# Reshaping a minibinder against a glyoxalase superfamily protein

Our target is a glyoxalase superfamily protein from Maritalea.

Target sequence: MYTEKQIKGYAKALRKALSTRNLDLSHGQSLELLAETLGEKSWNHLSAKIDSFAPAISQRQVIPDGWVLDGKYSNEYAIAVENFDASGPVLKIEGAPAKSKAFATVMQSVAAEEYMGSHVRFTAEIKTKQVDYASLWIRVDGTGRNMLSFDNMIDTWPFRALRGDNEWQKIELVLDVPLEAHTVNFGCLLIGDGCAQFRSIDFQKVSSEIPISSDRDKRPAAPRNLGLS

Starting binder: SPRMRLTARQLLDALLEWADAPMDMGFEDPDALIRLGQRLARRLGRMAGISPAEVRRVKRRYEREVRRRDRARRAR

This is the structural model for those sequences.
Amino acid sequence: MYTEKQIKGYAKALRKALSTRNLDLSHGQSLELLAETLGEKSWNHLSAKIDSFAPAISQRQVIPDGWVLDGKYSNEYAIAVENFDASGPVLKIEGAPAKSKAFATVMQSVAAEEYMGSHVRFTAEIKTKQVDYASLWIRVDGTGRNMLSFDNMIDTWPFRALRGDNEWQKIELVLDVPLEAHTVNFGCLLIGDGCAQFRSIDFQKVSSEIPISSDRDKRPAAPRNLGLS
Amino acid sequence: SPRMRLTARQLLDALLEWADAPMDMGFEDPDALIRLGQRLARRLGRMAGISPAEVRRVKRRYEREVRRRDRARRAR
């Protein structure tokens, strides 16, 4: 059984193929044609009855179960889980978008109950080729979606994201989860161009005695040298 | 214009282009792709006023070419 996404893709491709030969169907006409071809009365009827799709061979964007894709212009990135080597499966995020603000993240959002009042440790091994920025990230939100804590290794000091070419190295991110937390969000991130691979992914609650990775708590308690000596 | 301008050759070429288009779903089973494409040929052929004999010819050539492409894809 085809998915709704598959049928819409088939309709788009059919419309394009016919339009280059001077037959212009609307998007709706293409969907209705495919629905009737598949034996349904209409697109609305087919759309309402679409069942789960049997596993297909590889797709350009293959998102692992339990994860979601997000990001600006994320449709311009290839996503795959590739070849199981001795270290297990590898998540690959790869793209060369024409847009400097483009990024893709493969992420999860989980309830904060297990983590609130503690720290979390998010680790992965990361390998990069010609990346602008690749990193891990964590964001903790309260009930109003207000950000309580955050670290993406890029916008939080010190800078720890990977750039360019890097062989496999372990990356670790520790962040606090305040008692007010409602949601913990985390993911693997590629900003801009390149190929980033992530493996050995782990996310666990740790003691608040484990220091966070940013320098937030290392700021001086008071101003210094206001007299400019 | 209300006139369909699609010839039988153009219909075949459009279906083959459609069948080979990269899609998020990956490869189709060639038998399923042939059945779907042949049903599209019948419906589009009626819309374009293409004779049933010409539509049958399109369907046969479409099947032949899809199987050829599938065989070539498997061989590398």

Every structure and outcome here is a computed prediction, with nothing measured at the bench.

## 1. E17Y

We begin in the binder's first helix, where E17 lies against the target's A17 and forms a salt bridge with its R21. Tyrosine here is computed to be unfavorable, so the starting design remains our parent. The ring still touches A17, but the pose shifts, and losing the charge pair is the likely cost.

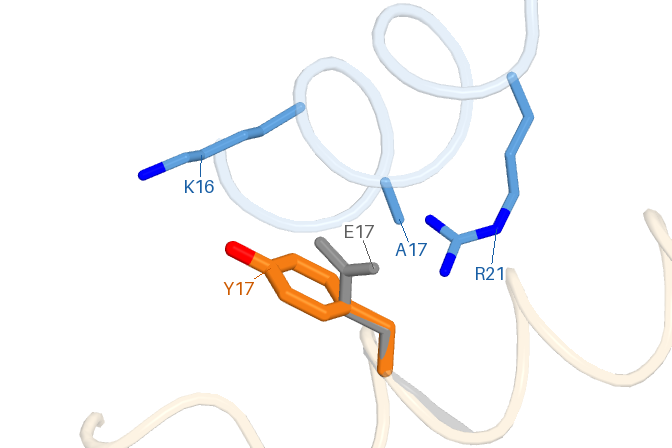
E17Y near target K16, A17 and R21, with the old side chain gray, the new one orange and target residues blue. In every panel, a dashed line is a polar contact in that particular model; the text counts only contacts that most of the models share.

## 2. P22I + E28D

Neither P22, in the first helix, nor E28, in the following loop, touches the target consistently. This variant is superior by the score and becomes the parent. I22 now meets the target's Y10, while binder M25 gains G9 and binder L40 gains L14. D28 stays out of contact. Isoleucine plausibly adds nonpolar packing and suits a helix better than proline, though we cannot separate the two mutations.

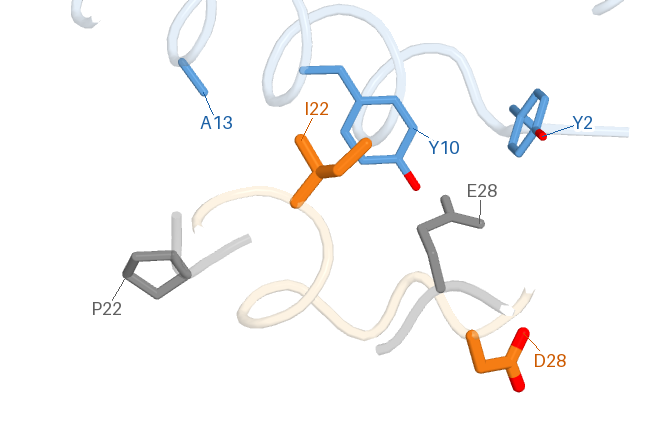
P22I and E28D, shown with target Y2, Y10 and A13.

## 3. L36M

In the binder's second helix, L36 rests on the target's T37 and L38. Methionine scores about the same, and we keep leucine. M36 holds only L38, and binder L40 and L44 both lose target L33, apparently at little cost.

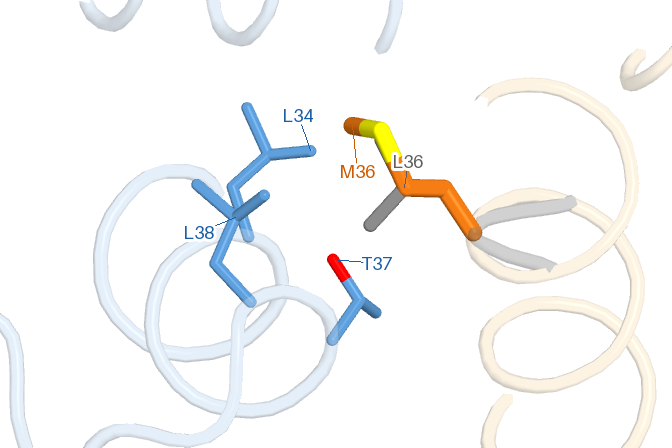
L36M beside target L34, T37 and L38.

## 4. Q10S + E17V + L36F + R43M

Binder Q10 grazes the target's R21, E17 pairs with it, and L36 sits on T37 and L38. Binder R43 touches L33 and E36, hydrogen bonding to the latter's backbone.

The combination is predicted to impair binding and is dropped. S10 reaches target R21, F36 meets Y2 and L38, and M43 meets E36 and T37. But the salt bridge and hydrogen bond disappear, as do all three contacts with target L33 and binder A14's contact with A17. Any of these losses could contribute.

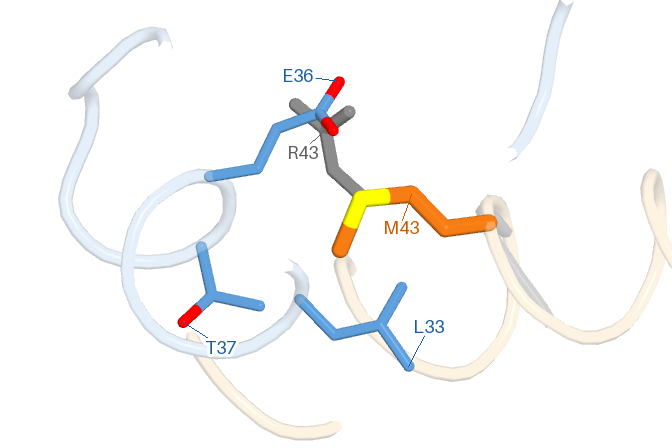
R43M with target L33, E36 and T37.

## 5. I22F + L40N

Binder I22 leans on the target's Y10, while L40, in the second helix, nestles among L14, L33 and T37. This pair is far inferior by the score, and the parent stands. No reliable pose emerges. A polar amide probably fits poorly among those leucines, although the larger ring at 22 may share the blame.

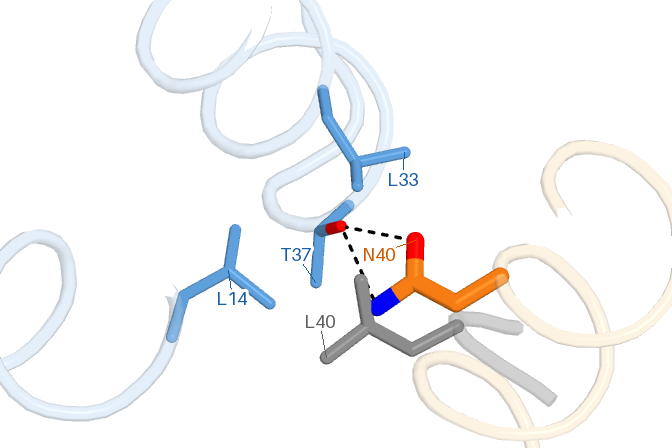
L40N near target L14, L33 and T37.

## 6. R39E

Next we reverse a charge in the second helix, where binder R39 lies against the target's T37 and hydrogen bonds to its backbone. The mutation is predicted to improve binding, and we carry it forward. E39 still touches T37 but gives up the hydrogen bond, so the contacts do not explain the gain.

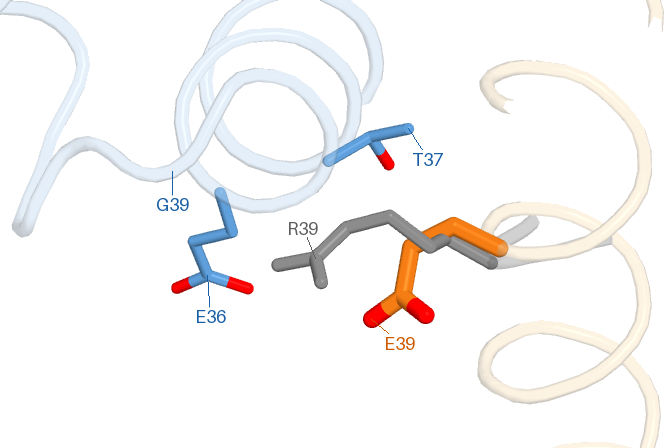
R39E alongside target E36, T37 and G39.

## 7. L36M

We return to binder L36, still against the target's T37 and L38, now with E39 nearby. Methionine is computed to be neutral again, and leucine stays. M36 keeps only L38, while binder L40 picks up L34. Either flexible, nonpolar side chain seems to serve.

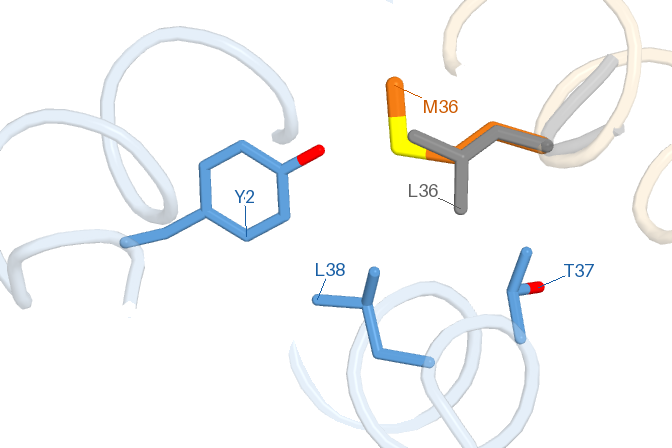
L36M with target Y2, T37 and L38.

## 8. E39I + M47T

Binder E39 touches the target's T37, and M47, farther along the helix, just brushes L25. The variant is inferior by the score and is set aside. The pose moves; I39 keeps T37, but T47 has no lasting contact. Both replacements branch at the beta carbon, which may suit this helix poorly.

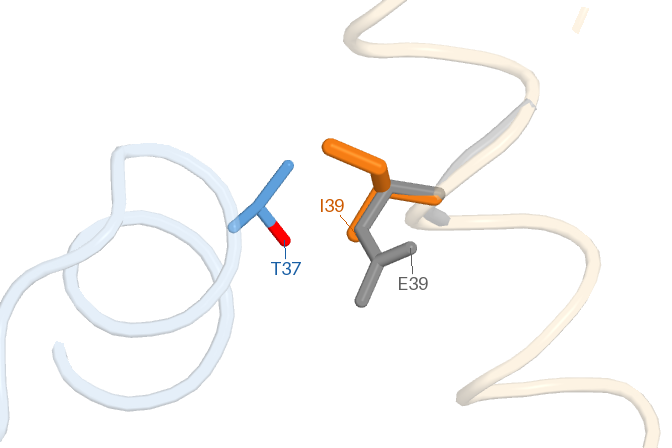
E39I next to target T37.

## 9. L6A + A21D + L40I + L44A

Binder L6, in the opening loop, contacts the target's R21 and L23, and A21 skims A13. In the second helix, L40 meets target L14, L33 and T37, and L44 meets L18 and L33.

Together, these mutations are computed to be strongly unfavorable, and we retain the parent. The binder has no dependable placement. Trimming two leucines, reshaping a third and adding a charge probably disrupts too much nonpolar packing.

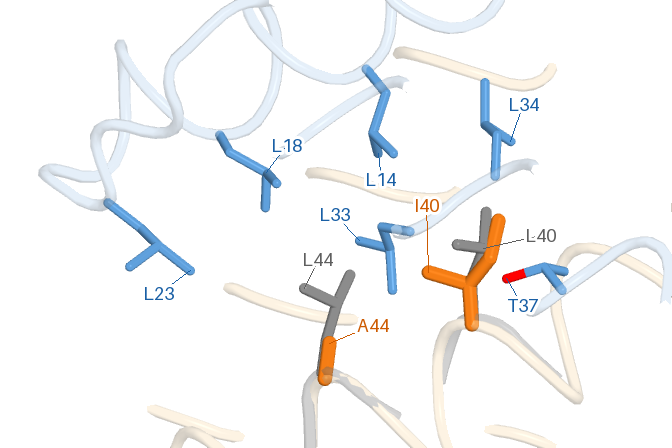
L40I and L44A among target L14, L18, L23, L33, L34 and T37.

## 10. L36F + L40K

These leucines sit one turn apart, binder L36 on the target's T37 and L38, and binder L40 on L14, L33 and T37. Replacing both is predicted to impair binding severely, so neither mutation is kept. The pose becomes uncertain. Burying lysine's charge is the likelier problem, since F36 still allows a pose in variant 4.

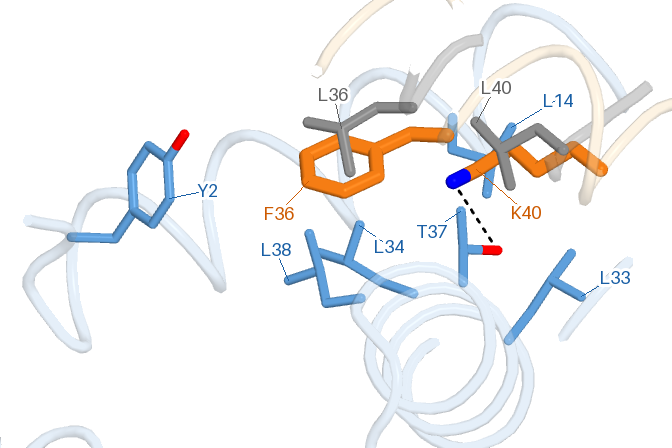
L36F and L40K with target Y2, L14, L33, L34, T37 and L38.

## 11. Q10E + M25W + R43H + M47V

In this parent, binder Q10 touches the target's R21, and M25 covers G9 and Y10. Binder R43 contacts L33 and forms a salt bridge with E36, while M47 grazes L25.

By the score, the variant is much inferior, and we discard it. E10 scarcely reaches target R21, H43 keeps only L33, and V47 loses touch. W25 retains both partners, though it may be too bulky there. The cost could be spread across several positions.

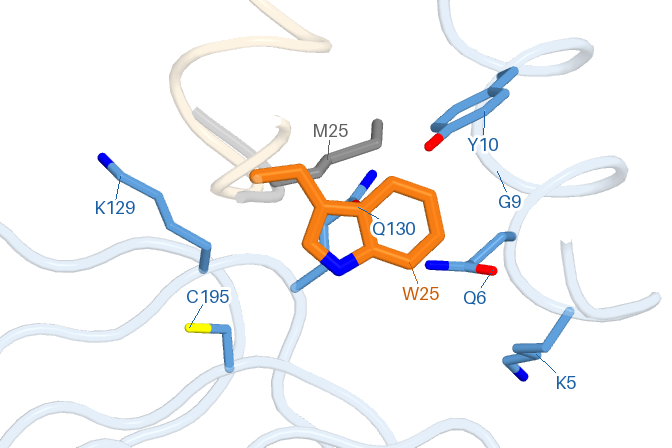
M25W near target K5, Q6, G9 and Y10.

## 12. F27I + L36F + E39R + S51D

Binder F27, in the connecting loop, rests on the target's Y2 and Y10. Binder L36 touches T37 and L38, E39 touches T37, and S51, in a later loop, has no regular partner.

This set is computed to be unfavorable, leaving the parent in place. Yet F36 spreads across target Y2, Y10, L34, T37 and L38, and R39 regains its backbone hydrogen bond. I27 only skims Q6 and Y10, and D51 stays free. Undoing R39E and thinning the loop's contact may outweigh the added packing.

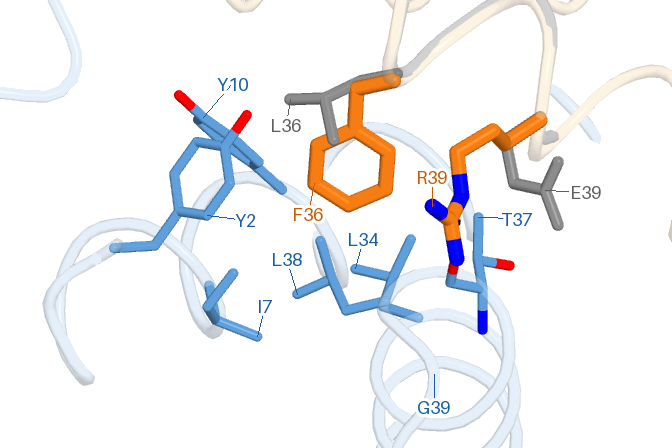
L36F and E39R with target Y2, I7, Y10, L34, T37 and L38.

## 13. M4Q + F27D + R43L + L44V

Binder M4, in the opening loop, brushes the target's N22, and F27 lies on Y2 and Y10. Binder R43 touches L33 and pairs with E36, while L44 meets L18 and L33.

The variant is computed to be favorable and becomes our parent. In a shifted pose, D27 hydrogen bonds to target Q6 and Y10. L43 packs against L33 and E36, V44 keeps L18, and Q4 has no stable contact. Elsewhere, binder R5 gains L23, W18 gains Y10 and M47 gains L33, while L40 loses L33. The new hydrogen bonds and repacking plausibly repay the lost salt bridge, but no mutation can claim the credit alone.

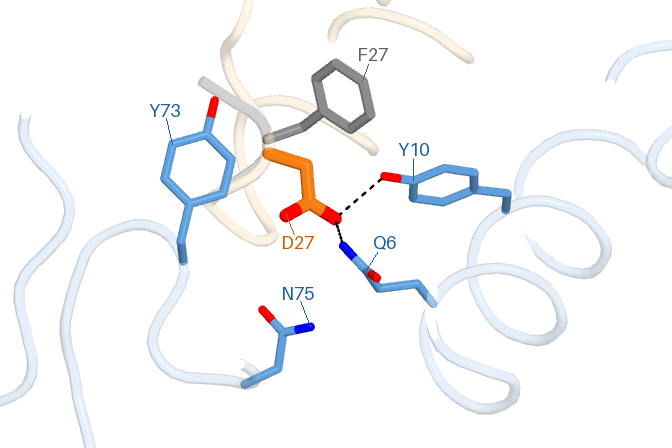
F27D with target Q6, Y10, Y73 and N75.

## 14. R5A + A14L + M25A + E39M

Binder R5 contacts the target's L23, and A14, in the first helix, fits against A17 and R21. Binder M25 covers G9 and Y10, and E39 touches T37. These mutations are predicted to impair binding sharply and are not adopted. With no trustworthy pose, we can only suspect that leucine crowds position 14 while the two alanines remove useful packing.

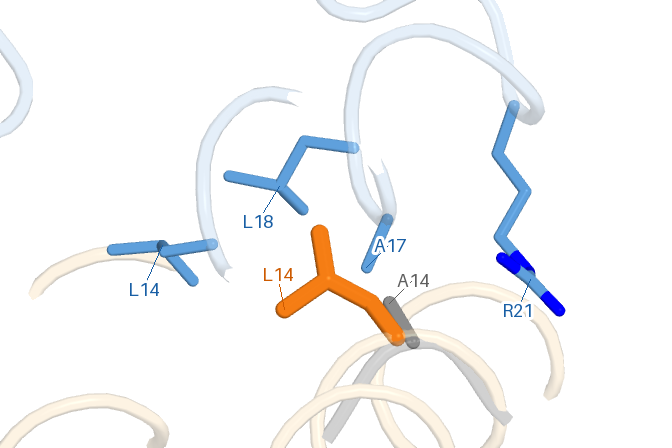
A14L beside target L14, A17, L18 and R21.

## 15. R35D

Binder R35, in the second helix, makes no persistent contact with the target. Aspartate leaves the score essentially unchanged, and we keep arginine. D35 finds no partner either, which probably explains why the charge matters so little.

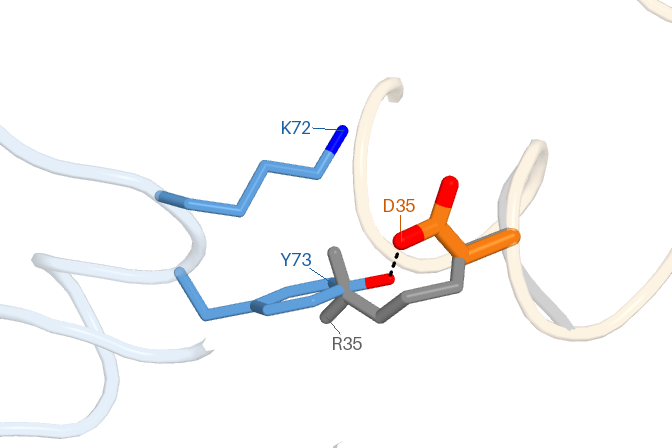
R35D with target K72 and Y73.

## 16. L6N + A32R + L40F + R42K

Binder L6 lies on the target's R21 and L23, and L40 on L14 and T37. Also in the second helix, A32 grazes target Y2 and R42 grazes E36. The result is computed to be highly unfavorable, and the parent stays. No convincing pose forms. Phenylalanine may overfill position 40, and asparagine may weaken the loop's nonpolar contact.

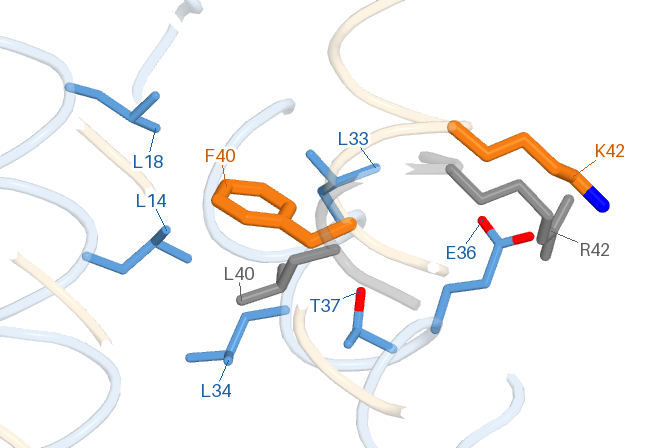
L40F and R42K near target L14, L18, L33, L34, E36 and T37.

## What this target wants

The best design is variant 13, far superior to the start by the score and with a confidently predicted interface. It carries M4Q + P22I + F27D + E28D + R39E + R43L + L44V.

Final binder: SPRQRLTARQLLDALLEWADAIMDMGDDDPDALIRLGQELARLVGRMAGISPAEVRRVKRRYEREVRRRDRARRAR

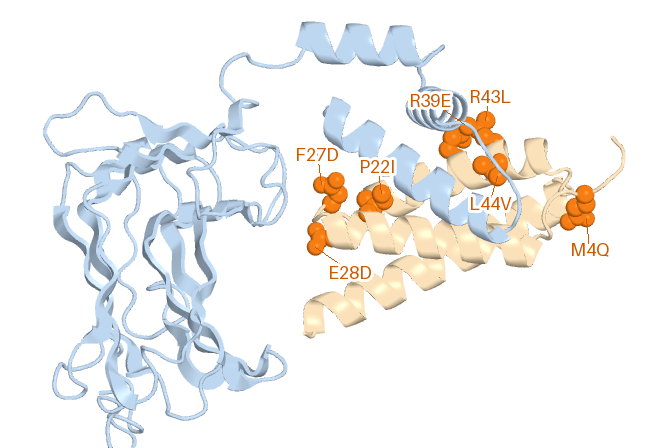
The final complex, with the target pale blue, the binder pale orange and side chains that differ from the start as orange spheres.

The predictions favor a largely nonpolar face with polar contacts at its edges. On the binder's first helix, W18 packs against the target's Y10, A13 and L14 and hydrogen bonds to the Y10 backbone, while I22 and M25 also cover Y10. A small residue seems to suit position 14. Flanking this face, binder E17 pairs with target R21, D27 hydrogen bonds to Q6 and Y10, and R5 and L6 rest on L23.

On the second helix, the predictions favor aliphatic side chains: leucine or methionine at 36, then L40, L43, V44 and M47, together covering the target's L14, L18, L25, L33, T37 and L38. Glutamate is preferred to arginine at binder position 39, while position 35 accepts either charge.

They argue against giving up binder E17's salt bridge or adding bulk simply to gain contacts. Above all, they caution against replacing binder L40: every variant that does so loses a reliable pose, although each also carries other mutations.